The target is a carrier domain-containing protein from Novosphingobium: MDNAVSSPDLALREVLDAVLALGTARLAALGTDSPLFGAIPELDSMAIATLFGAIEERFDLFLDDDAISAETLETYGTLLDFVRAQCGC

The starting binder is an antibody Fv: VH: QITLKESGPTLVKPTQTLTLTCTFSGFSLYRSGIELSWIRQPPGKALEWLASIIFYNFSYNNPSLKSRLTVTKDTSKNQVVLTMTNMDPVDTATYYCARTEAYEELRGAIEIWGQGTLVTVSS VL: DIQMTQSPSSLSTSVGDRVTITCRASQDISDYLAWYQQKPGKAPKLLIYAASSLQSGVASRFSGSGSGTDFTFTISSLQPEDVATYFCQQSFGLFPTFGQGTKLEIK

This is the structural model for those sequences.
Amino acid sequence: MDNAVSSPDLALREVLDAVLALGTARLAALGTDSPLFGAIPELDSMAIATLFGAIEERFDLFLDDDAISAETLETYGTLLDFVRAQCGC
Amino acid sequence: QITLKESGPTLVKPTQTLTLTCTFSGFSLYRSGIELSWIRQPPGKALEWLASIIFYNFSYNNPSLKSRLTVTKDTSKNQVVLTMTNMDPVDTATYYCARTEAYEELRGAIEIWGQGTLVTVSS
Amino acid sequence: DIQMTQSPSSLSTSVGDRVTITCRASQDISDYLAWYQQKPGKAPKLLIYAASSLQSGVASRFSGSGSGTDFTFTISSLQPEDVATYFCQQSFGLFPTFGQGTKLEIK
């Protein structure tokens, strides 16, 4: 098992749960194509800002304003890909 | 003291693009949970939310108007800019800049509104 | 899209009377409901948030109740300065919507 793959995925799920409190079943059901933006009522504007702040803290990143867009939050997979690209992990 | 002020043209012709600026003071969007929104009200009609923007240049639009709206920000100038393409007489309205508080207890209620600017779309 | 249906559309009553205005949401919005007062030529003023919480600086004669889909706004004793349009707003999720408003007048 590749540690880089499992570590970012598990860490991101922990961040999502801390911000959204989705519960175990909903959190585990998130797959690569699972939609995020506009599909999860808990993911409102405050939650989006908190989520990226928590990602910065969890992954030790400093995200520029221009690094993020609505496409970043399209699916769980697009968010995970973004995190991997930012941290090189 | 928190303030919001809308500025831009008050008269546009059909098919033109409207550009409105909201200049704010007393807070920053930089690394905050604060949301700024554009909301309009046609004369004598209900309010309609148009678009919102938060930190990280993350913005989103009313689905019914999505392709016509662009919202951008300039954090160095404390400004948020709305661009709305292909204006039509039915878009005549008072346009408001508004702020949603970061506190969850408010449940997304809009505490702070600009004074609004009337935009008339007429030949 | 969450539709807000407000009733009545207009109301004319006397100073000192109790005023009741209702909003119905097309789906469960929990307590994500606010009430606003708007006077002609002015921006809206927040009166009630979270369905029933009174905003700071708002007179105690204003109140709100409800949860889920059915919400009520009340003025316990109408004052002359309360002549305005009143409307509700839902904020469940990302896409807020507003009631069409109730124009309140004094006989």

The site spans helical residues such as S45, M46, I48, F52 and E56, flanked by loops bearing F37, P41, D44 and D65, so it mixes hydrophobic and acidic surfaces. Binder residues carry H: (heavy) or L: (light), target residues have no prefix, and numbering is sequential along each chain.

All structures and outcomes come from computing and comparing modelled interfaces, not from measurement. Each mutant is judged against the parent sequence, the best design so far.

## Mutant 1

Q: What do H:F55W and H:F58H do in CDR-H2?

A: Predicted binding is reduced. H:F55 only grazes D65, but H:F58 nestles among F37, I48, S69, A70 and L73. Polar histidine may suit that largely hydrophobic patch poorly, though the mutant cannot be placed reliably and either swap could be responsible.

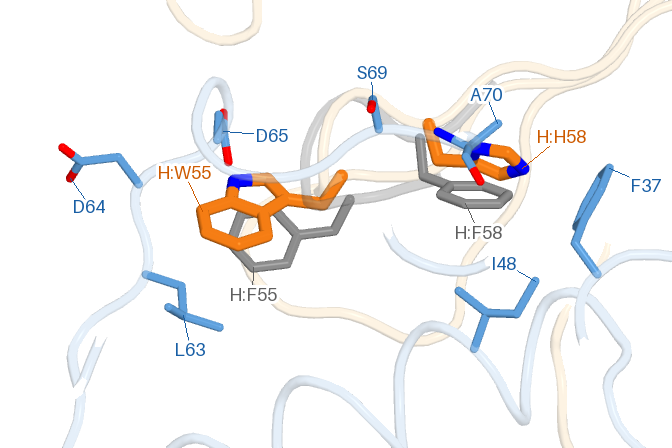
H:F58H and H:F55W are overlaid on the parent pose near F37, I48 and D65, with old side chains gray, new ones orange and target residues blue. The close-ups each come from a single predicted structure, whose polar contacts are dashed; the text counts only contacts that most of the models share.

## Mutant 2

Q: How does CDR-H2 respond to H:I54T with H:F58L?

A: The pair underperforms in silico. Both original residues touch I48, so reducing their hydrophobic bulk plausibly loosens the fit. No dependable pose emerges to confirm this.

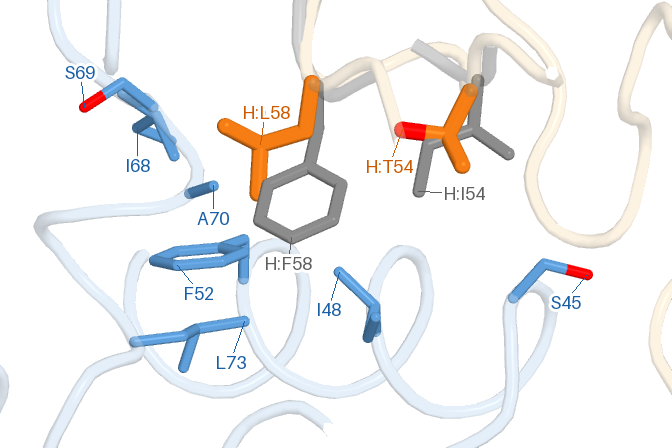
H:F58L and H:I54T are overlaid on the parent pose near I48, F52 and L73.

## Mutant 3

Q: What follows from L:F92T and L:G93Y in CDR-L3?

A: Predicted binding is essentially unchanged. L:T92 gives up the contact with P41, and L:Y93 takes it over, so one ring may substitute for another. L:L94 also gains S45, and L:F95 gains F37.

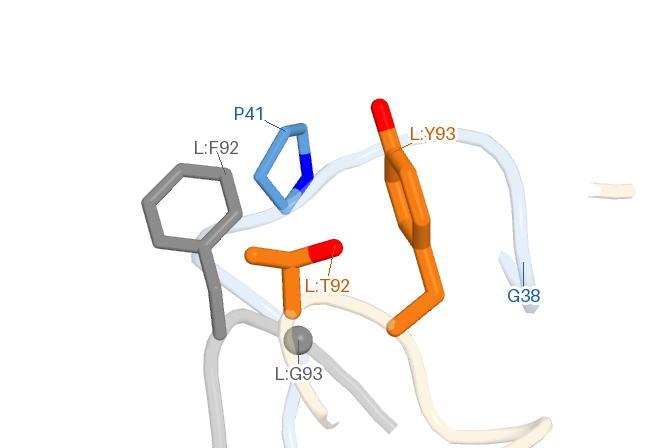
L:G93Y and L:F92T appear beside G38 and P41.

## Mutant 4

Q: What happens when H:Y103F removes a hydroxyl from CDR-H3?

A: The mutant performs about equally in silico. Either ring merely brushes M46, suggesting that the hydroxyl contributes little.

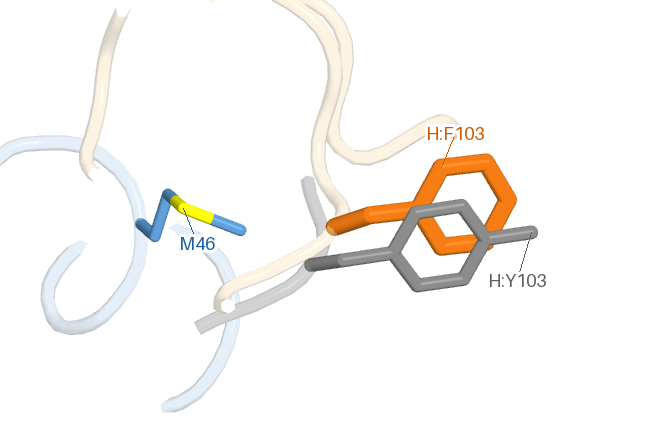
H:Y103F is shown beside M46.

## Mutant 5

Q: And H:Y60I, which trades a CDR-H2 ring for a branched chain?

A: Predicted binding holds steady. Isoleucine rests against F37 and S45 as tyrosine does, so hydrophobic bulk seems sufficient here.

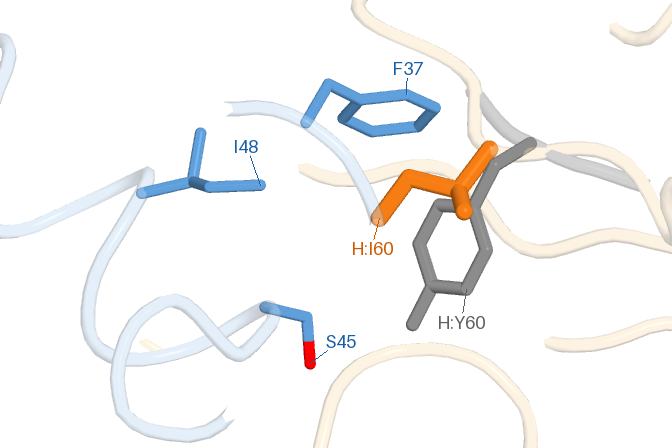
H:Y60I appears with F37, S45 and I48.

## Mutant 6

Q: What does H:I54P do in the same loop?

A: It is predicted to destabilize the complex. H:I54 leans on I48, and proline may disrupt that packing or distort the backbone, but the mutant's placement is uncertain. The starting design remains the parent sequence.

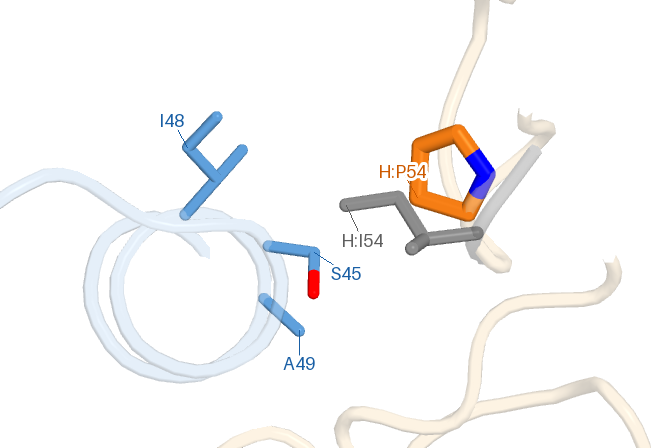
H:I54P is overlaid on the parent pose near S45, I48 and A49.

## Mutant 7

Q: How do H:A102L and H:Y103N fare in CDR-H3?

A: They outperform the parent sequence by a wide margin in silico, and both are kept. Where alanine scarcely reaches M46, leucine lies against S45 and M46, while H:N103 stays peripheral. H:Y56 also gains a hydrogen bond to the G53 backbone. Better hydrophobic coverage of M46 is a plausible explanation, although the swaps are not tested separately.

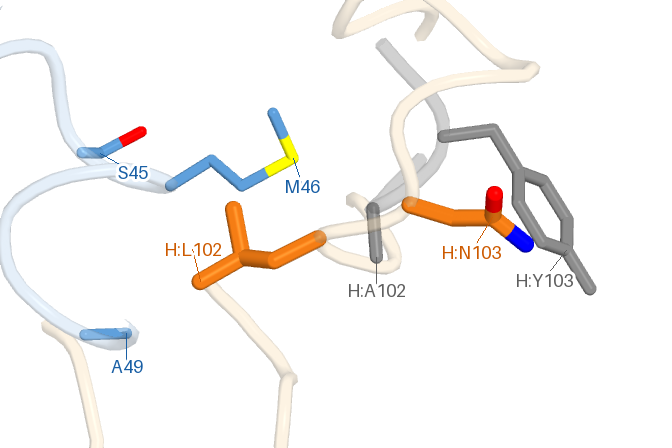
H:A102L and H:Y103N are drawn with S45, M46 and A49.

## Mutant 8

Q: What comes of adding a hydroxyl to CDR-H2 through H:F55Y?

A: Predicted binding stays about level, and the swap is set aside. Phenylalanine skims D65 and tyrosine finds no lasting contact, so the hydroxyl apparently lacks a partner.

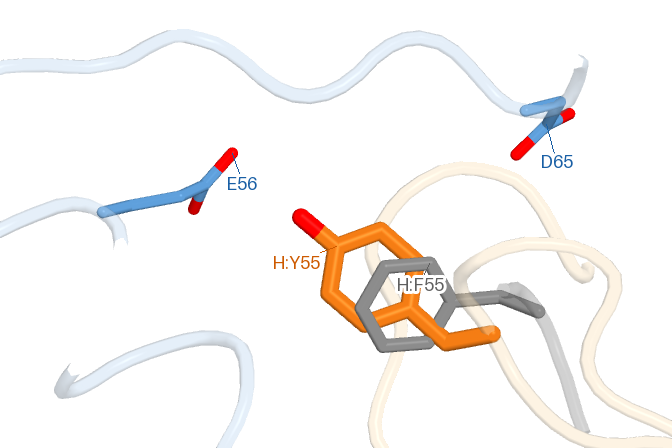
H:F55Y is shown near E56 and D65.

## Mutant 9

Q: What if H:Y56P in CDR-H2 accompanies L:L94I in CDR-L3?

A: This mutant underperforms in silico. Proline retains F52 and I68 but loses tyrosine's packing with E56 and L63, along with its hydrogen bonds to E56 and the G53 backbone. L:I94 keeps F37 but releases D44 and S45. Losses on either chain could account for the decline.

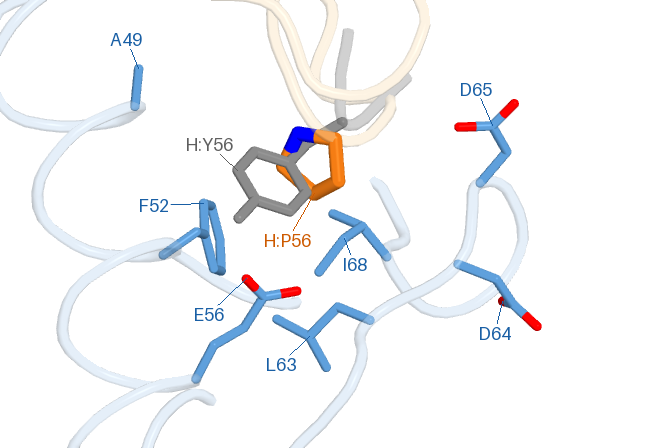
H:Y56P appears among F52, E56, L63 and I68.

## Mutant 10

Q: What is the effect of H:G33F in CDR-H1 with H:S59V in CDR-H2?

A: Predicted binding is improved, and both swaps join the parent sequence. Glycine has no stable contact, whereas phenylalanine covers A49 and T50. Position H:59 only grazes A70 either way, and H:Y56 loses its bond to G53. The added helix coverage may help, but neither swap can claim the gain alone.

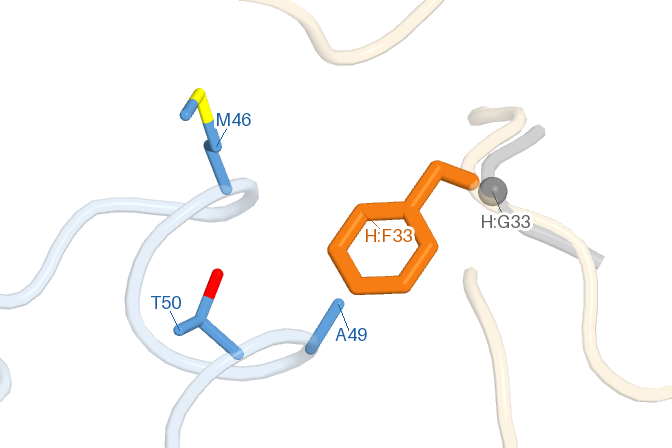
H:G33F is drawn with M46, A49 and T50.

## Mutant 11

Q: Where do H:Y60A in CDR-H2 and L:L94H in CDR-L3 lead?

A: They are predicted to destabilize the complex severely. Alanine keeps F37 but loses S45. Histidine exchanges leucine's contacts with F37, D44, S45 and I48 for G38, and L:F95 also loses F37. Together, the swaps seem to dismantle the packing around that target ring.

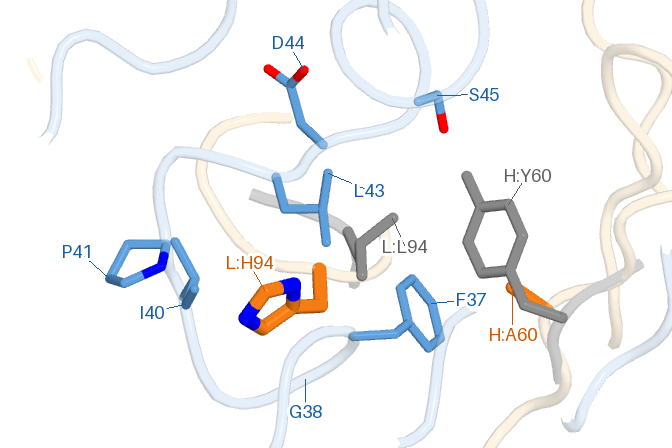
L:L94H and H:Y60A appear near F37, G38, D44 and S45.

## Mutant 12

Q: How about H:R31L in CDR-H1 with L:L94F in CDR-L3?

A: Predicted binding is sharply reduced. H:L31 forfeits arginine's salt bridge to E56, its packing with F62 and its hydrogen bond to the L63 backbone. L:F94 leaves leucine's partners for G38, A39, I40 and P41, while L:F92 loses P41 and L:F95 loses F37. Lost charge pairing and an oversized ring may both contribute.

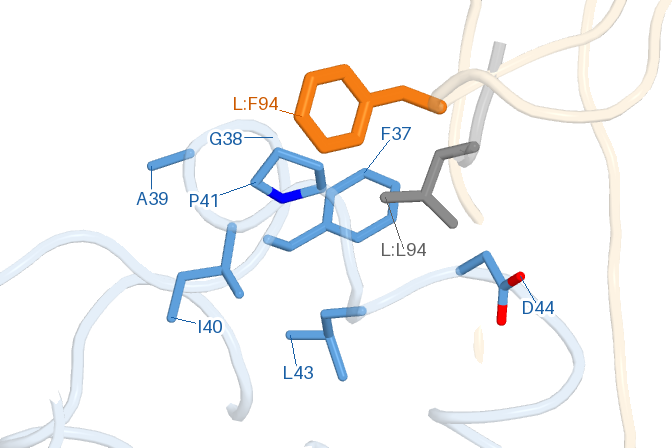
L:L94F is shown along the target loop from F37 to D44.

## Mutant 13

Q: What does the smaller side chain of H:F55V do in CDR-H2?

A: It is predicted to stabilize the complex and is carried forward. In this background both phenylalanine and valine rest on A49, so the contacts do not explain the gain.

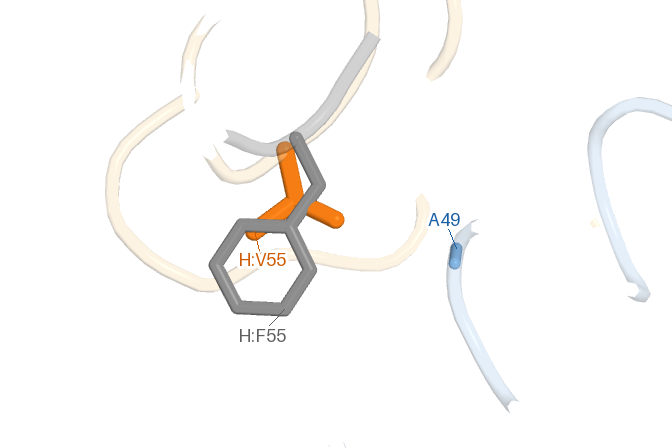
H:F55V is drawn beside A49.

## Mutant 14

Q: What results from H:F33L in CDR-H1 plus L:L94V in CDR-L3?

A: The pair roughly matches the parent sequence in silico and is not kept. Valine preserves contact with F37 and D44. H:L33 loses T50 and only brushes A49, while H:Y60 switches from packing against S45 to hydrogen bonding with it. A ring at H:33 thus appears dispensable in this combination.

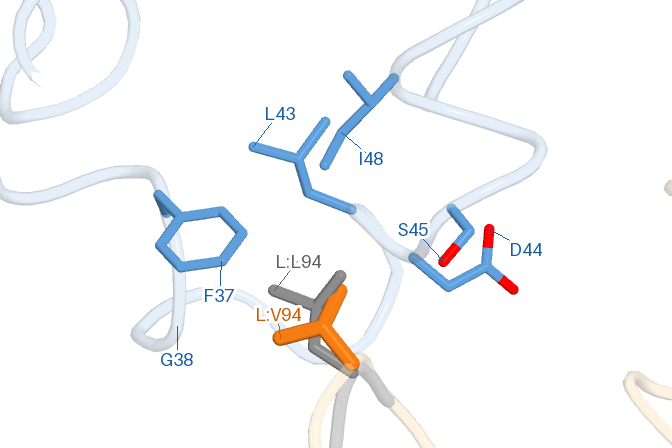
L:L94V appears with F37, D44, S45 and I48.

## Mutant 15

Q: How do the bulkier H:F33W in CDR-H1 and H:L102F in CDR-H3 compare?

A: Predicted binding is about the same, so the parent sequence stands. Tryptophan retains A49 and T50, and H:F102 adds A49 to S45 and M46. This helix face seems to accept extra bulk without rewarding it.

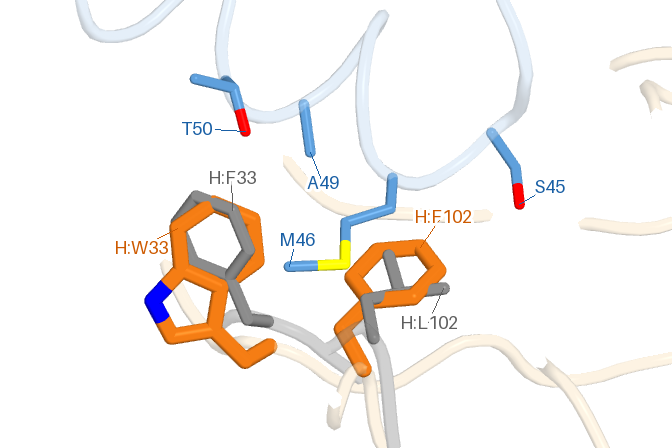
H:L102F and H:F33W are shown with S45, M46, A49 and T50.

## What the target wants

The best design is mutant 13, which far outperforms the start in silico and carries H:G33F, H:F55V, H:S59V, H:A102L and H:Y103N: VH: QITLKESGPTLVKPTQTLTLTCTFSGFSLYRSFIELSWIRQPPGKALEWLASIIVYNFVYNNPSLKSRLTVTKDTSKNQVVLTMTNMDPVDTATYYCARTELNEELRGAIEIWGQGTLVTVSS VL: DIQMTQSPSSLSTSVGDRVTITCRASQDISDYLAWYQQKPGKAPKLLIYAASSLQSGVASRFSGSGSGTDFTFTISSLQPEDVATYFCQQSFGLFPTFGQGTKLEIK

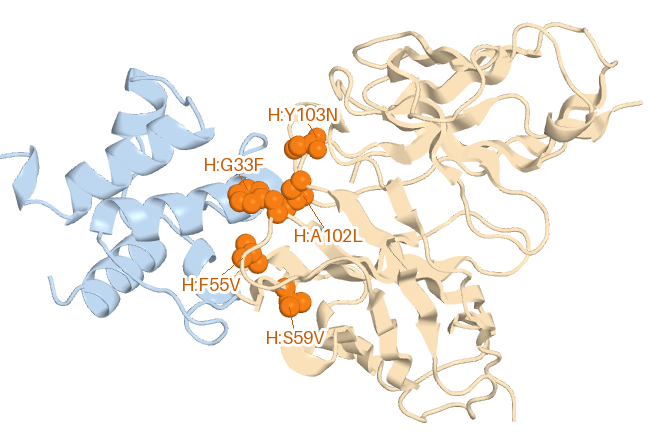
The whole final complex shows the target in pale blue and the binder in pale orange, with side chains that differ from the start as orange spheres.

The predictions favor hydrophobic coverage of the helix from S45 to T50: leucine or phenylalanine at H:102, a sizeable nonpolar residue at H:33, isoleucine at H:54 and valine at H:55. Around F37, they favor phenylalanine at H:58, tyrosine or isoleucine at H:60, and leucine or valine at L:94.

The preferred model also keeps polar partners around this core. H:R31 and H:Y56 engage E56, framework H:K73 forms a salt bridge with D65, and H:E35 hydrogen bonds to S45.

The predictions argue against proline at H:54. With less certainty, because these swaps come in pairs, they also disfavor proline at H:56, threonine at H:54, losing H:R31 or H:F58, alanine at H:60, and histidine or phenylalanine at L:94.